A helix-borne tyrosine, with a broad ring to pack against and a hydroxyl for hydrogen bonding, is the landmark of this site on an amidase from an unclassified Pseudonocardia. The binder is an antibody Fv, numbered sequentially along each chain. All structures are computed, and every outcome comes from comparing modelled interfaces, not from measurement.

Target: MSVITKLRSEVDVVLTRLAAARAAGLPYETYLHRAHLQDLMDTAARHGVDPDTWVDRSTLPLPTLTDP

Starting design: VH: EVQLVESGGGLVQPGGSLRLSCAASGFDVSKRVIHWVRQAPGKGLEWVAGIILGGGLIYYADSVKGRFTISADTSKNTAYLQMNSLRAEDTAVYYCARANVSLEGAMEYWGQGTLVTVSS VL: DIQMTQSPSSLSASVGDRVTITCRASQFVNPYSLAWYQQKPGKAPKLLIYGASNLQSGVPSRFSGSGSGTDFTLTISSLQPEDFATYYCQQHGSFPLTFGQGTKVEIK

Folding the sequences together gives this model.
Amino acid sequence: MSVITKLRSEVDVVLTRLAAARAAGLPYETYLHRAHLQDLMDTAARHGVDPDTWVDRSTLPLPTLTDP
Amino acid sequence: EVQLVESGGGLVQPGGSLRLSCAASGFDVSKRVIHWVRQAPGKGLEWVAGIILGGGLIYYADSVKGRFTISADTSKNTAYLQMNSLRAEDTAVYYCARANVSLEGAMEYWGQGTLVTVSS
Amino acid sequence: DIQMTQSPSSLSASVGDRVTITCRASQFVNPYSLAWYQQKPGKAPKLLIYGASNLQSGVPSRFSGSGSGTDFTLTISSLQPEDFATYYCQQHGSFPLTFGQGTKVEIK
């Protein structure tokens, strides 16, 4: 399985988990999955993929990773 | 090499205060998840507090709420646990640990621990 | 709060034995929020299994994890001398994060 195909598969799994955590009102799980998704999207970009072709950012919770 | 080093433990009387430090190297604590976990002598592991530095989220165990404060200083790459109104039951080895979001939030790296003894 | 209860609390076993440790949660726990740790005396815990069944890098393949819902299992297929330690399960899906009480594995 190619690196890109594997990354896409991991993105899809994490998107499903993120949606479930949001629906269940679980703030830590929501944060963890959103952060994991961001890492995968950054990895995809490093491999020349525009992550916006895989993920609609407008449907995601804000990534809570900001500098204090 | 990722490393966490706790310091600041010691002997203190009930009602006293201590500040623990968790110095990080090999990674930037900003945008990371740090937890404090303690272990009383001969007992199991107990989660105490967590900080999600990228999101400003802070959580405490009920047994320490209002007495302990978790914080971080990103310029020193260090997380802190301020412990006030200490009680005998707070006696434990205190570990800091970093959760890894790619490992589903599991605590991948742990420090060596620092001993806090609360005794008359 | 989600209470994690391990069974047994301790066991004695011989090198080469198959060892099974169970962890029961008082409420549903997503498998991806379940981890297992090993701790030797005087040392910090070490991550063994994350997401209920995924082996952490550098952990021998004789360790495996399984389970879902409320029942989770750590298995050591052929116990080695370096495996005598205390084992903890832990959930991090819901605050407060909670550990099982530990299972001490001793040499027979």
């Amino acid at each position: 399985m190619s690196v890109i195909t594997k990354l896409r598969s991991e993105v899809d799994v994490v998107l499903t988990r993120l949606a479930a955590a949001r629906a269940a009102g679980l703030p830590y799980e929501t944060y963890l999955h959103r952060a994991h998704l961001q890492d995968l999207m950054d990895t995809a970009a490093r491999h020349g993929v525009d992550p916006d072709t895989w993920v609609d950012r407008s449907t995601l919770p804000l990534p809570t990773l900001t500098d204090p | 090499e990722v490393q966490l080093v706790e310091s600041g433990g010691g002997l203190v009387q009930p009602g006293g205060s201590l500040r623990l430090s968790c110095a990080a190297s090999g990674f930037d604590v900003s945008k990371r998840v740090i937890h404090w976990v303690r272990q009383a002598p001969g007992k199991g592991l107990e989660w105490v507090a967590g900080i999600i530095l990228g999101g400003g989220l802070i959580y405490y165990a009920d047994s320490v709420k209002g007495r302990f404060t978790i914080s971080a200083d990103t310029s020193k790459n260090t997380a802190y646990l301020q412990m006030n109104s200490l009680r005998a039951e707070d006696t434990a080895v205190y570990y800091c640990a970093r959760a890894n979001v790619s490992l589903e939030g599991a605590m991948e790296y742990w420090g060596q621990g620092t001993l806090v003894t609360v005794s008359s | 709060d989600i209470q994690m209860t391990q069974s047994p609390s301790s066991l004695s076993a011989s090198v080469g034995d198959r060892v099974t440790i169970t962890c029961r949660a008082s409420q549903f726990v997503n498998p991806y929020s379940l981890a297992w740790y090993q701790q030797k005396p005087g040392k910090a815990p070490k991550l063994l299994i994350y997401g209920a069944s995924n082996l952490q890098s550098g952990v021998p393949s004789r360790f495996s994890g399984s389970g879902s819902g409320t029942d989770f299992t750590l298995t050591i297929s052929s116990l080695q001398p370096e495996d005598f330690a205390t084992y903890y399960c832990q959930q991090h899906g819901s605050f407060p994060l909670t550990f099982g009480q530990g299972t001490k594995v001793e040499i027979k």

That tyrosine is target Y28. At the start, heavy-chain H35 hydrogen-bonds to it, and heavy-chain V33 and I52 and light-chain H92, F95 and L97 surround it. Each trial is compared with the working design, the best so far.

## Trial 1

Problem: Predict the effect of light-chain Y32T on complex formation.

Solution: It is predicted to be essentially unaffected, so the working design stays. In CDR-L1, the tyrosine lies against target R17, E29 and H33 and hydrogen-bonds to E29. The smaller threonine keeps only R17, suggesting that the other contacts are dispensable here.

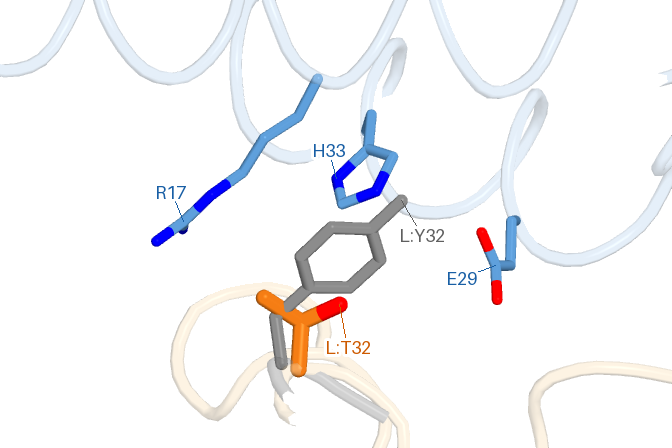
Light-chain Y32T beside target R17, E29 and H33, with the old side chain gray, the new one orange and target residues blue. Only one of the repeated predictions is pictured each time, with dashes for its possible hydrogen bonds; the text follows the consensus of the predictions, so the two can differ.

## Trial 2

Problem: Should heavy-chain S30G/Y59E with light-chain F95L be prioritized?

Solution: There is no particular reason: predicted binding is about the same, and none is kept. Position 30 in CDR-H1 makes no steady contact either way, and position 59 in CDR-H2 loses only a faint touch on target P27. In CDR-L3, leucine takes over phenylalanine's packing on target Y28, so a ring seems unnecessary there.

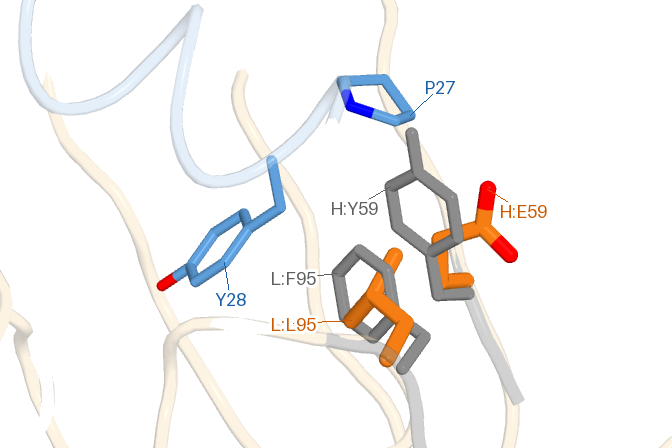
Light-chain F95L and heavy-chain Y59E near target P27 and Y28.

## Trial 3

Problem: With heavy-chain G54L and light-chain Y32V/F95E, should we expect improvement?

Solution: No, expect a steep decline; the set is dropped. G54 in CDR-H2 has no steady contact to lose, but both light-chain aromatics do. Placing a charge where F95 meets target Y28 may be costly, though the variant has no reliable pose to confirm this.

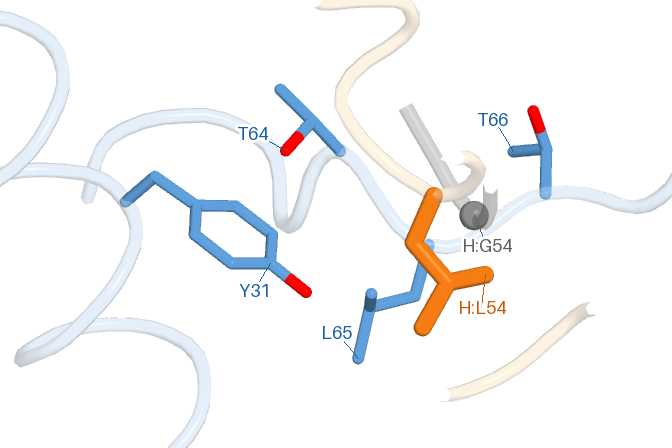
Heavy-chain G54L, laid onto the earlier pose, near target Y31, T64, L65 and T66.

## Trial 4

Problem: What happens to predicted affinity with heavy-chain V33T/G55P and light-chain Y32F?

Solution: Predicted affinity falls sharply, and the set is discarded. Threonine adds polarity where CDR-H1 packs against target Y28 and Y31, proline constrains CDR-H2, and phenylalanine lacks the hydroxyl that can bond to target E29. With the placement uncertain, the cause stays open.

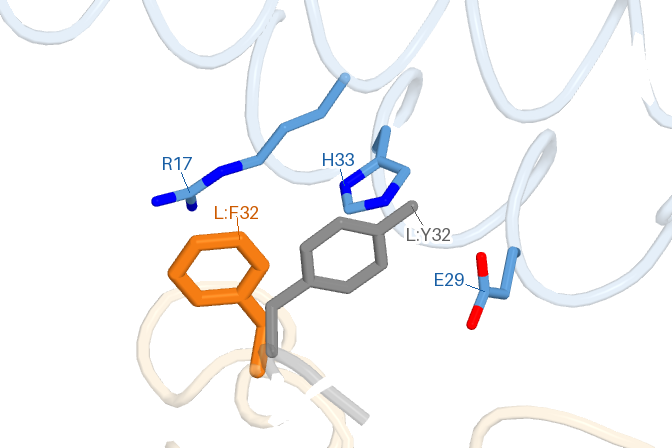
Light-chain Y32F beside target R17, E29 and H33.

## Trial 5

Problem: Does heavy-chain G105E with light-chain H92S sacrifice predicted binding strength?

Solution: Yes, a large loss is predicted, and neither is kept. G105 in CDR-H3 just grazes target Y28 and L32, while H92 in CDR-L3 rests against Y28. Adding charge beside these residues or removing the histidine ring could hurt, but no dependable pose emerges.

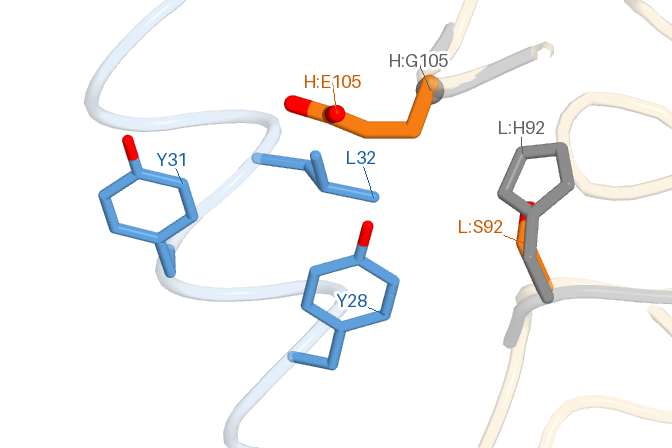
Light-chain H92S and heavy-chain G105E, laid onto the earlier pose, near target Y28, Y31 and L32.

## Trial 6

Problem: Predict the effect of heavy-chain G55D/G105Y on complex formation.

Solution: It is predicted to be strongly disfavored, so the working design stands. Neither glycine makes a substantial contact, and the variant cannot be placed confidently. Glycine may matter instead by permitting a loop shape or close approach.

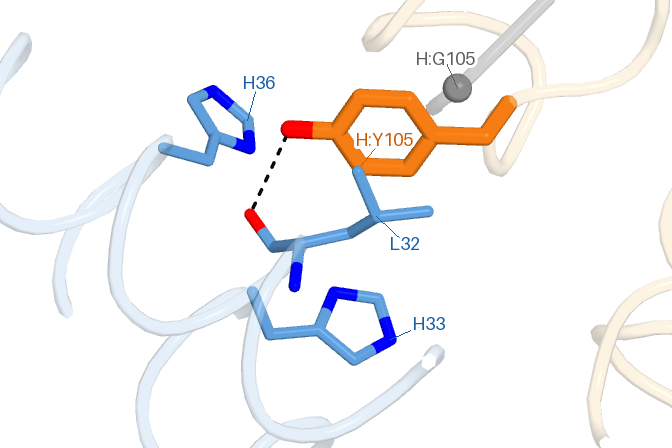
Heavy-chain G105Y near target L32, H33 and H36.

## Trial 7

Problem: Should heavy-chain S102G with light-chain Y32R be prioritized?

Solution: No, predicted binding falls, and the pair is set aside. Position 102 in CDR-H3 loses a faint contact with target D39. The new arginine forms a salt bridge with target E29 but also lies against positively charged target R17, and repulsion may offset the gain. Elsewhere, heavy-chain R32 pairs with D39, while light-chain L97 loses its packing on target Y28.

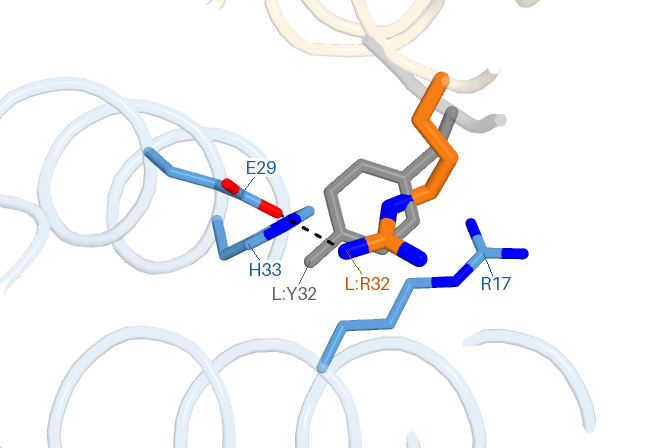
Light-chain Y32R beside target R17, E29 and H33.

## Trial 8

Problem: With heavy-chain I52M, should we expect improvement?

Solution: No, expect no meaningful change; isoleucine stays. It contacts both target Y28 and Y31 from CDR-H2, whereas flexible methionine holds only Y31. Heavy-chain L57 now meets Y31 and the heavy-chain V101 backbone hydrogen-bonds to target H36, perhaps compensating.

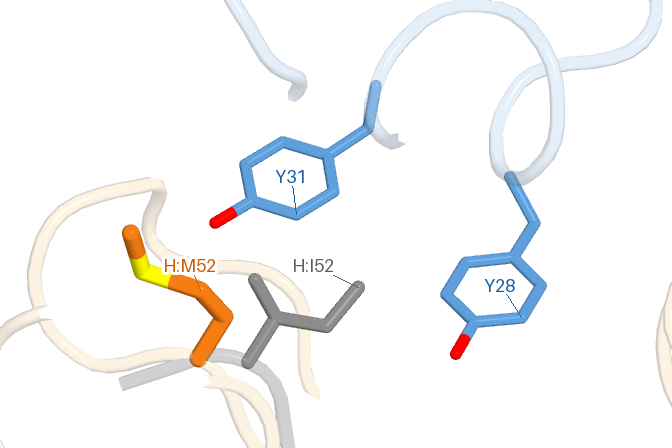
Heavy-chain I52M beside target Y28 and Y31.

## Trial 9

Problem: What happens to predicted affinity with light-chain L97T?

Solution: Predicted affinity falls, so leucine remains. From CDR-L3 it supplies a nonpolar surface for target Y28. Shorter, more polar threonine probably fills that space less well, although the variant's pose is uncertain.

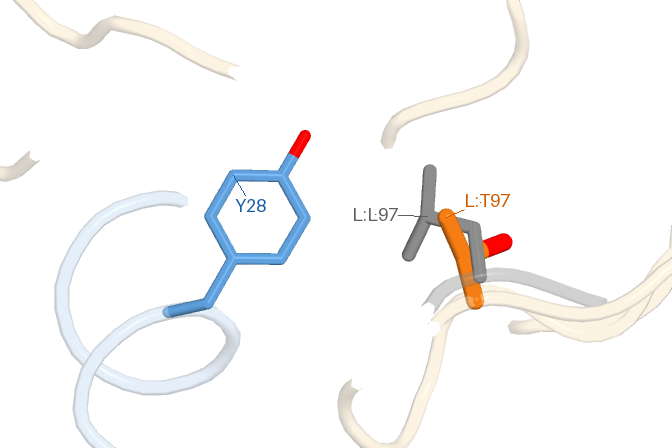
Light-chain L97T beside target Y28.

## Trial 10

Problem: Does light-chain F95I sacrifice predicted binding strength?

Solution: No, predicted strength improves, and this becomes the working design. Isoleucine still packs against target Y28. Heavy-chain Y59 joins it there, and heavy-chain E104 gains hydrogen bonds to target H33 and H36. Meanwhile, heavy-chain V33 loses its Y28 packing and light-chain S33 its bond to target E29. The compact side chain may let the interface settle differently.

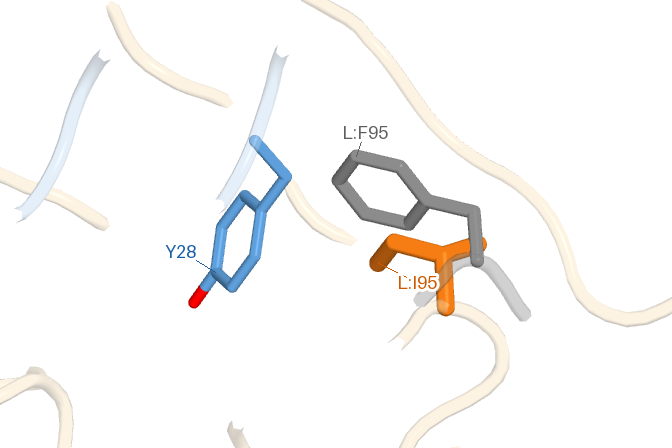
Light-chain F95I beside target Y28.

## Trial 11

Problem: Predict the effect of heavy-chain I52Y with light-chain Y32S/H92W on complex formation.

Solution: It is predicted to be strongly disfavored, and none is kept. Larger rings at 52 and 92 could crowd target Y28, while serine removes the ring lying on target R17 and H33. Without a trustworthy pose, these remain guesses.

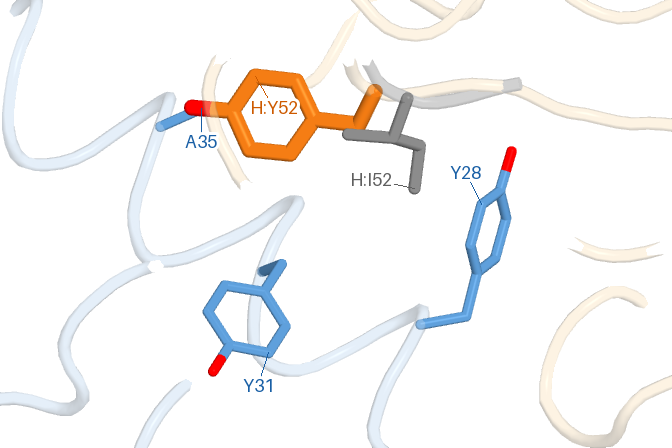
Heavy-chain I52Y near target Y28, Y31 and A35.

## Trial 12

Problem: Should heavy-chain G105A with light-chain L97F be prioritized?

Solution: No, predicted binding drops steeply, and both are discarded. In the working design, G105 only brushes target L32, and L97 only brushes target Y28. Added bulk might disturb this region or the pairing of the antibody chains, but the model finds no convincing placement.

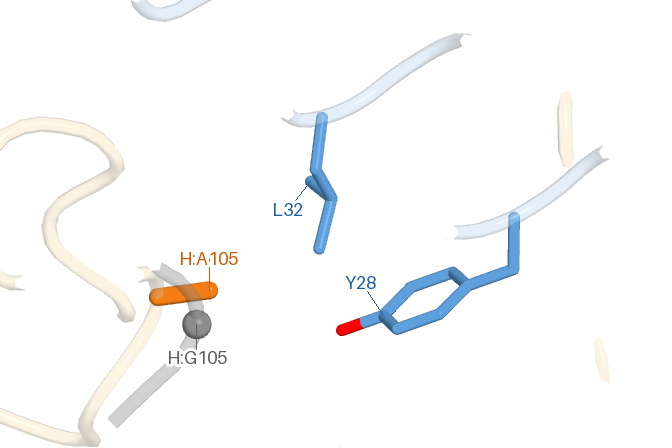
Heavy-chain G105A near target Y28 and L32.

## Trial 13

Problem: With light-chain S94N/I95P, should we expect improvement?

Solution: Yes, improvement is expected, and both enter the working design. Asparagine keeps serine's faint contact with target E29 and just reaches target L26. Proline preserves the packing on target Y28 and may stiffen CDR-L3. These small contact changes do not fully explain the gain or show which replacement supplies it.

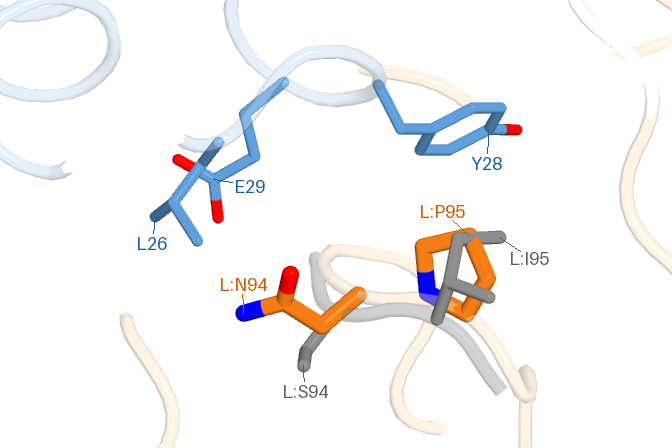
Light-chain S94N/I95P near target L26, Y28 and E29.

## Trial 14

Problem: What happens to predicted affinity with heavy-chain G54E/G55A and light-chain S33N?

Solution: Predicted affinity rises, and all are carried forward. Where the glycines had no steady contact, E54 lies against target Y31, L65 and T66, hydrogen-bonding to Y31 and the T66 backbone, and A55 also packs on Y31. Light-chain position 33 still only skims target E29, and light-chain Y32 loses a hydrogen bond to it. The new CDR-H2 contacts are the likeliest explanation, though no replacement is tested alone.

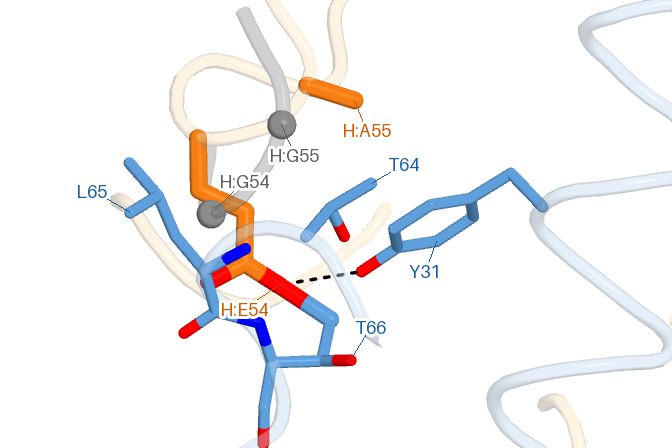
Heavy-chain G54E/G55A near target Y31, T64, L65 and T66.

## Trial 15

Problem: Does heavy-chain K31Q/G105M sacrifice predicted binding strength?

Solution: Yes, the predicted loss is large, and neither is kept. Both old residues barely reach the target, whereas Q31 in CDR-H1 packs on target L65 and M105 on target L32. However, heavy-chain V33, E54 and S102 lose contacts with target Y28, T66 and D39, respectively. The new packing may displace more useful interactions.

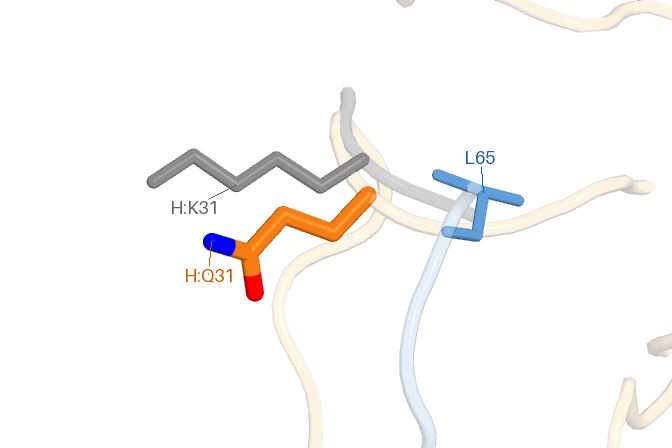
Heavy-chain K31Q near target L65, with the old binder laid onto the new pose.

## Trial 16

Problem: Predict the effect of heavy-chain E54V/Y59E on complex formation.

Solution: It is predicted to be disfavored, so the working design stays. Valine cannot make glutamate's side-chain hydrogen bonds and only grazes target Y31, P63 and T64. Y59E, tolerated in trial 2, now removes packing on target Y28. Either loss could matter, and renewed contact between light-chain Y32 and target E29 does not appear to compensate.

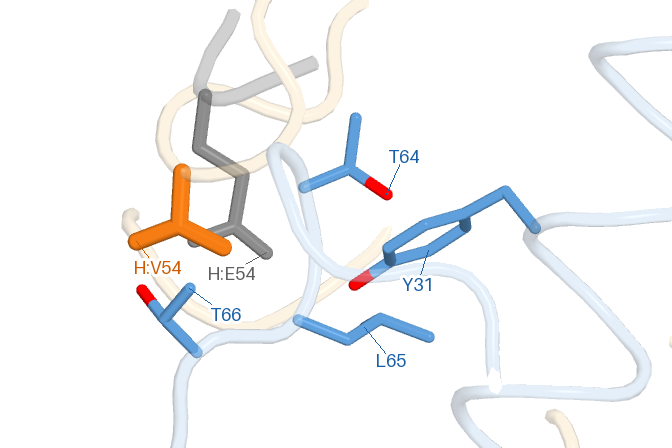
Heavy-chain E54V near target Y31, T64, L65 and T66.

## The resulting design

The best design comes from trial 14 and carries heavy-chain G54E/G55A and light-chain S33N/S94N/F95P. It is predicted to bind far better than the start, with moderate confidence in the modelled interface.

Final design: VH: EVQLVESGGGLVQPGGSLRLSCAASGFDVSKRVIHWVRQAPGKGLEWVAGIILEAGLIYYADSVKGRFTISADTSKNTAYLQMNSLRAEDTAVYYCARANVSLEGAMEYWGQGTLVTVSS VL: DIQMTQSPSSLSASVGDRVTITCRASQFVNPYNLAWYQQKPGKAPKLLIYGASNLQSGVPSRFSGSGSGTDFTLTISSLQPEDFATYYCQQHGNPPLTFGQGTKVEIK

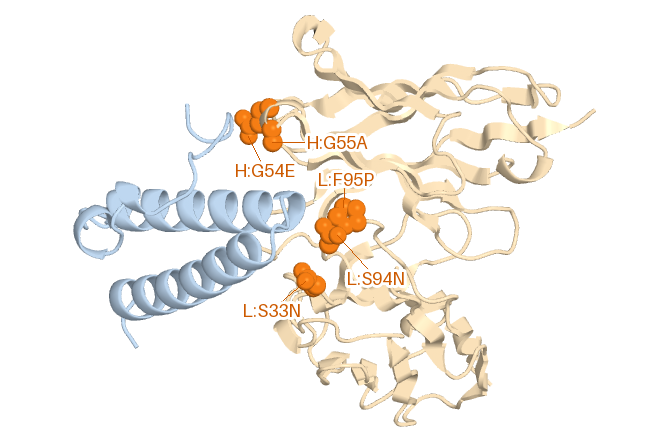
The final complex, with the target pale blue, the binder pale orange and side chains that differ from the start as orange spheres.

The predictions favor enclosing target Y28 with heavy-chain V33, I52 and Y59, a hydrogen bond from heavy-chain H35, and compact, nonpolar isoleucine or proline at light-chain 95. Leucine is preferred to threonine at light-chain 97. Target Y31 and the L65–T66 loop appear to suit a long hydrogen-bond acceptor such as glutamate at heavy-chain 54, with small alanine beside it. In CDR-H3, V101 covers target A35, S102 hydrogen-bonds to target D39, and acidic E104 pairs with target R17.

The predictions also favor keeping glycine at heavy-chain 105, since every variant replacing it fares far worse, though always alongside another change. On similarly mixed evidence, they discourage added charge or larger rings around target Y28, and positive charge at light-chain 32 beside target R17.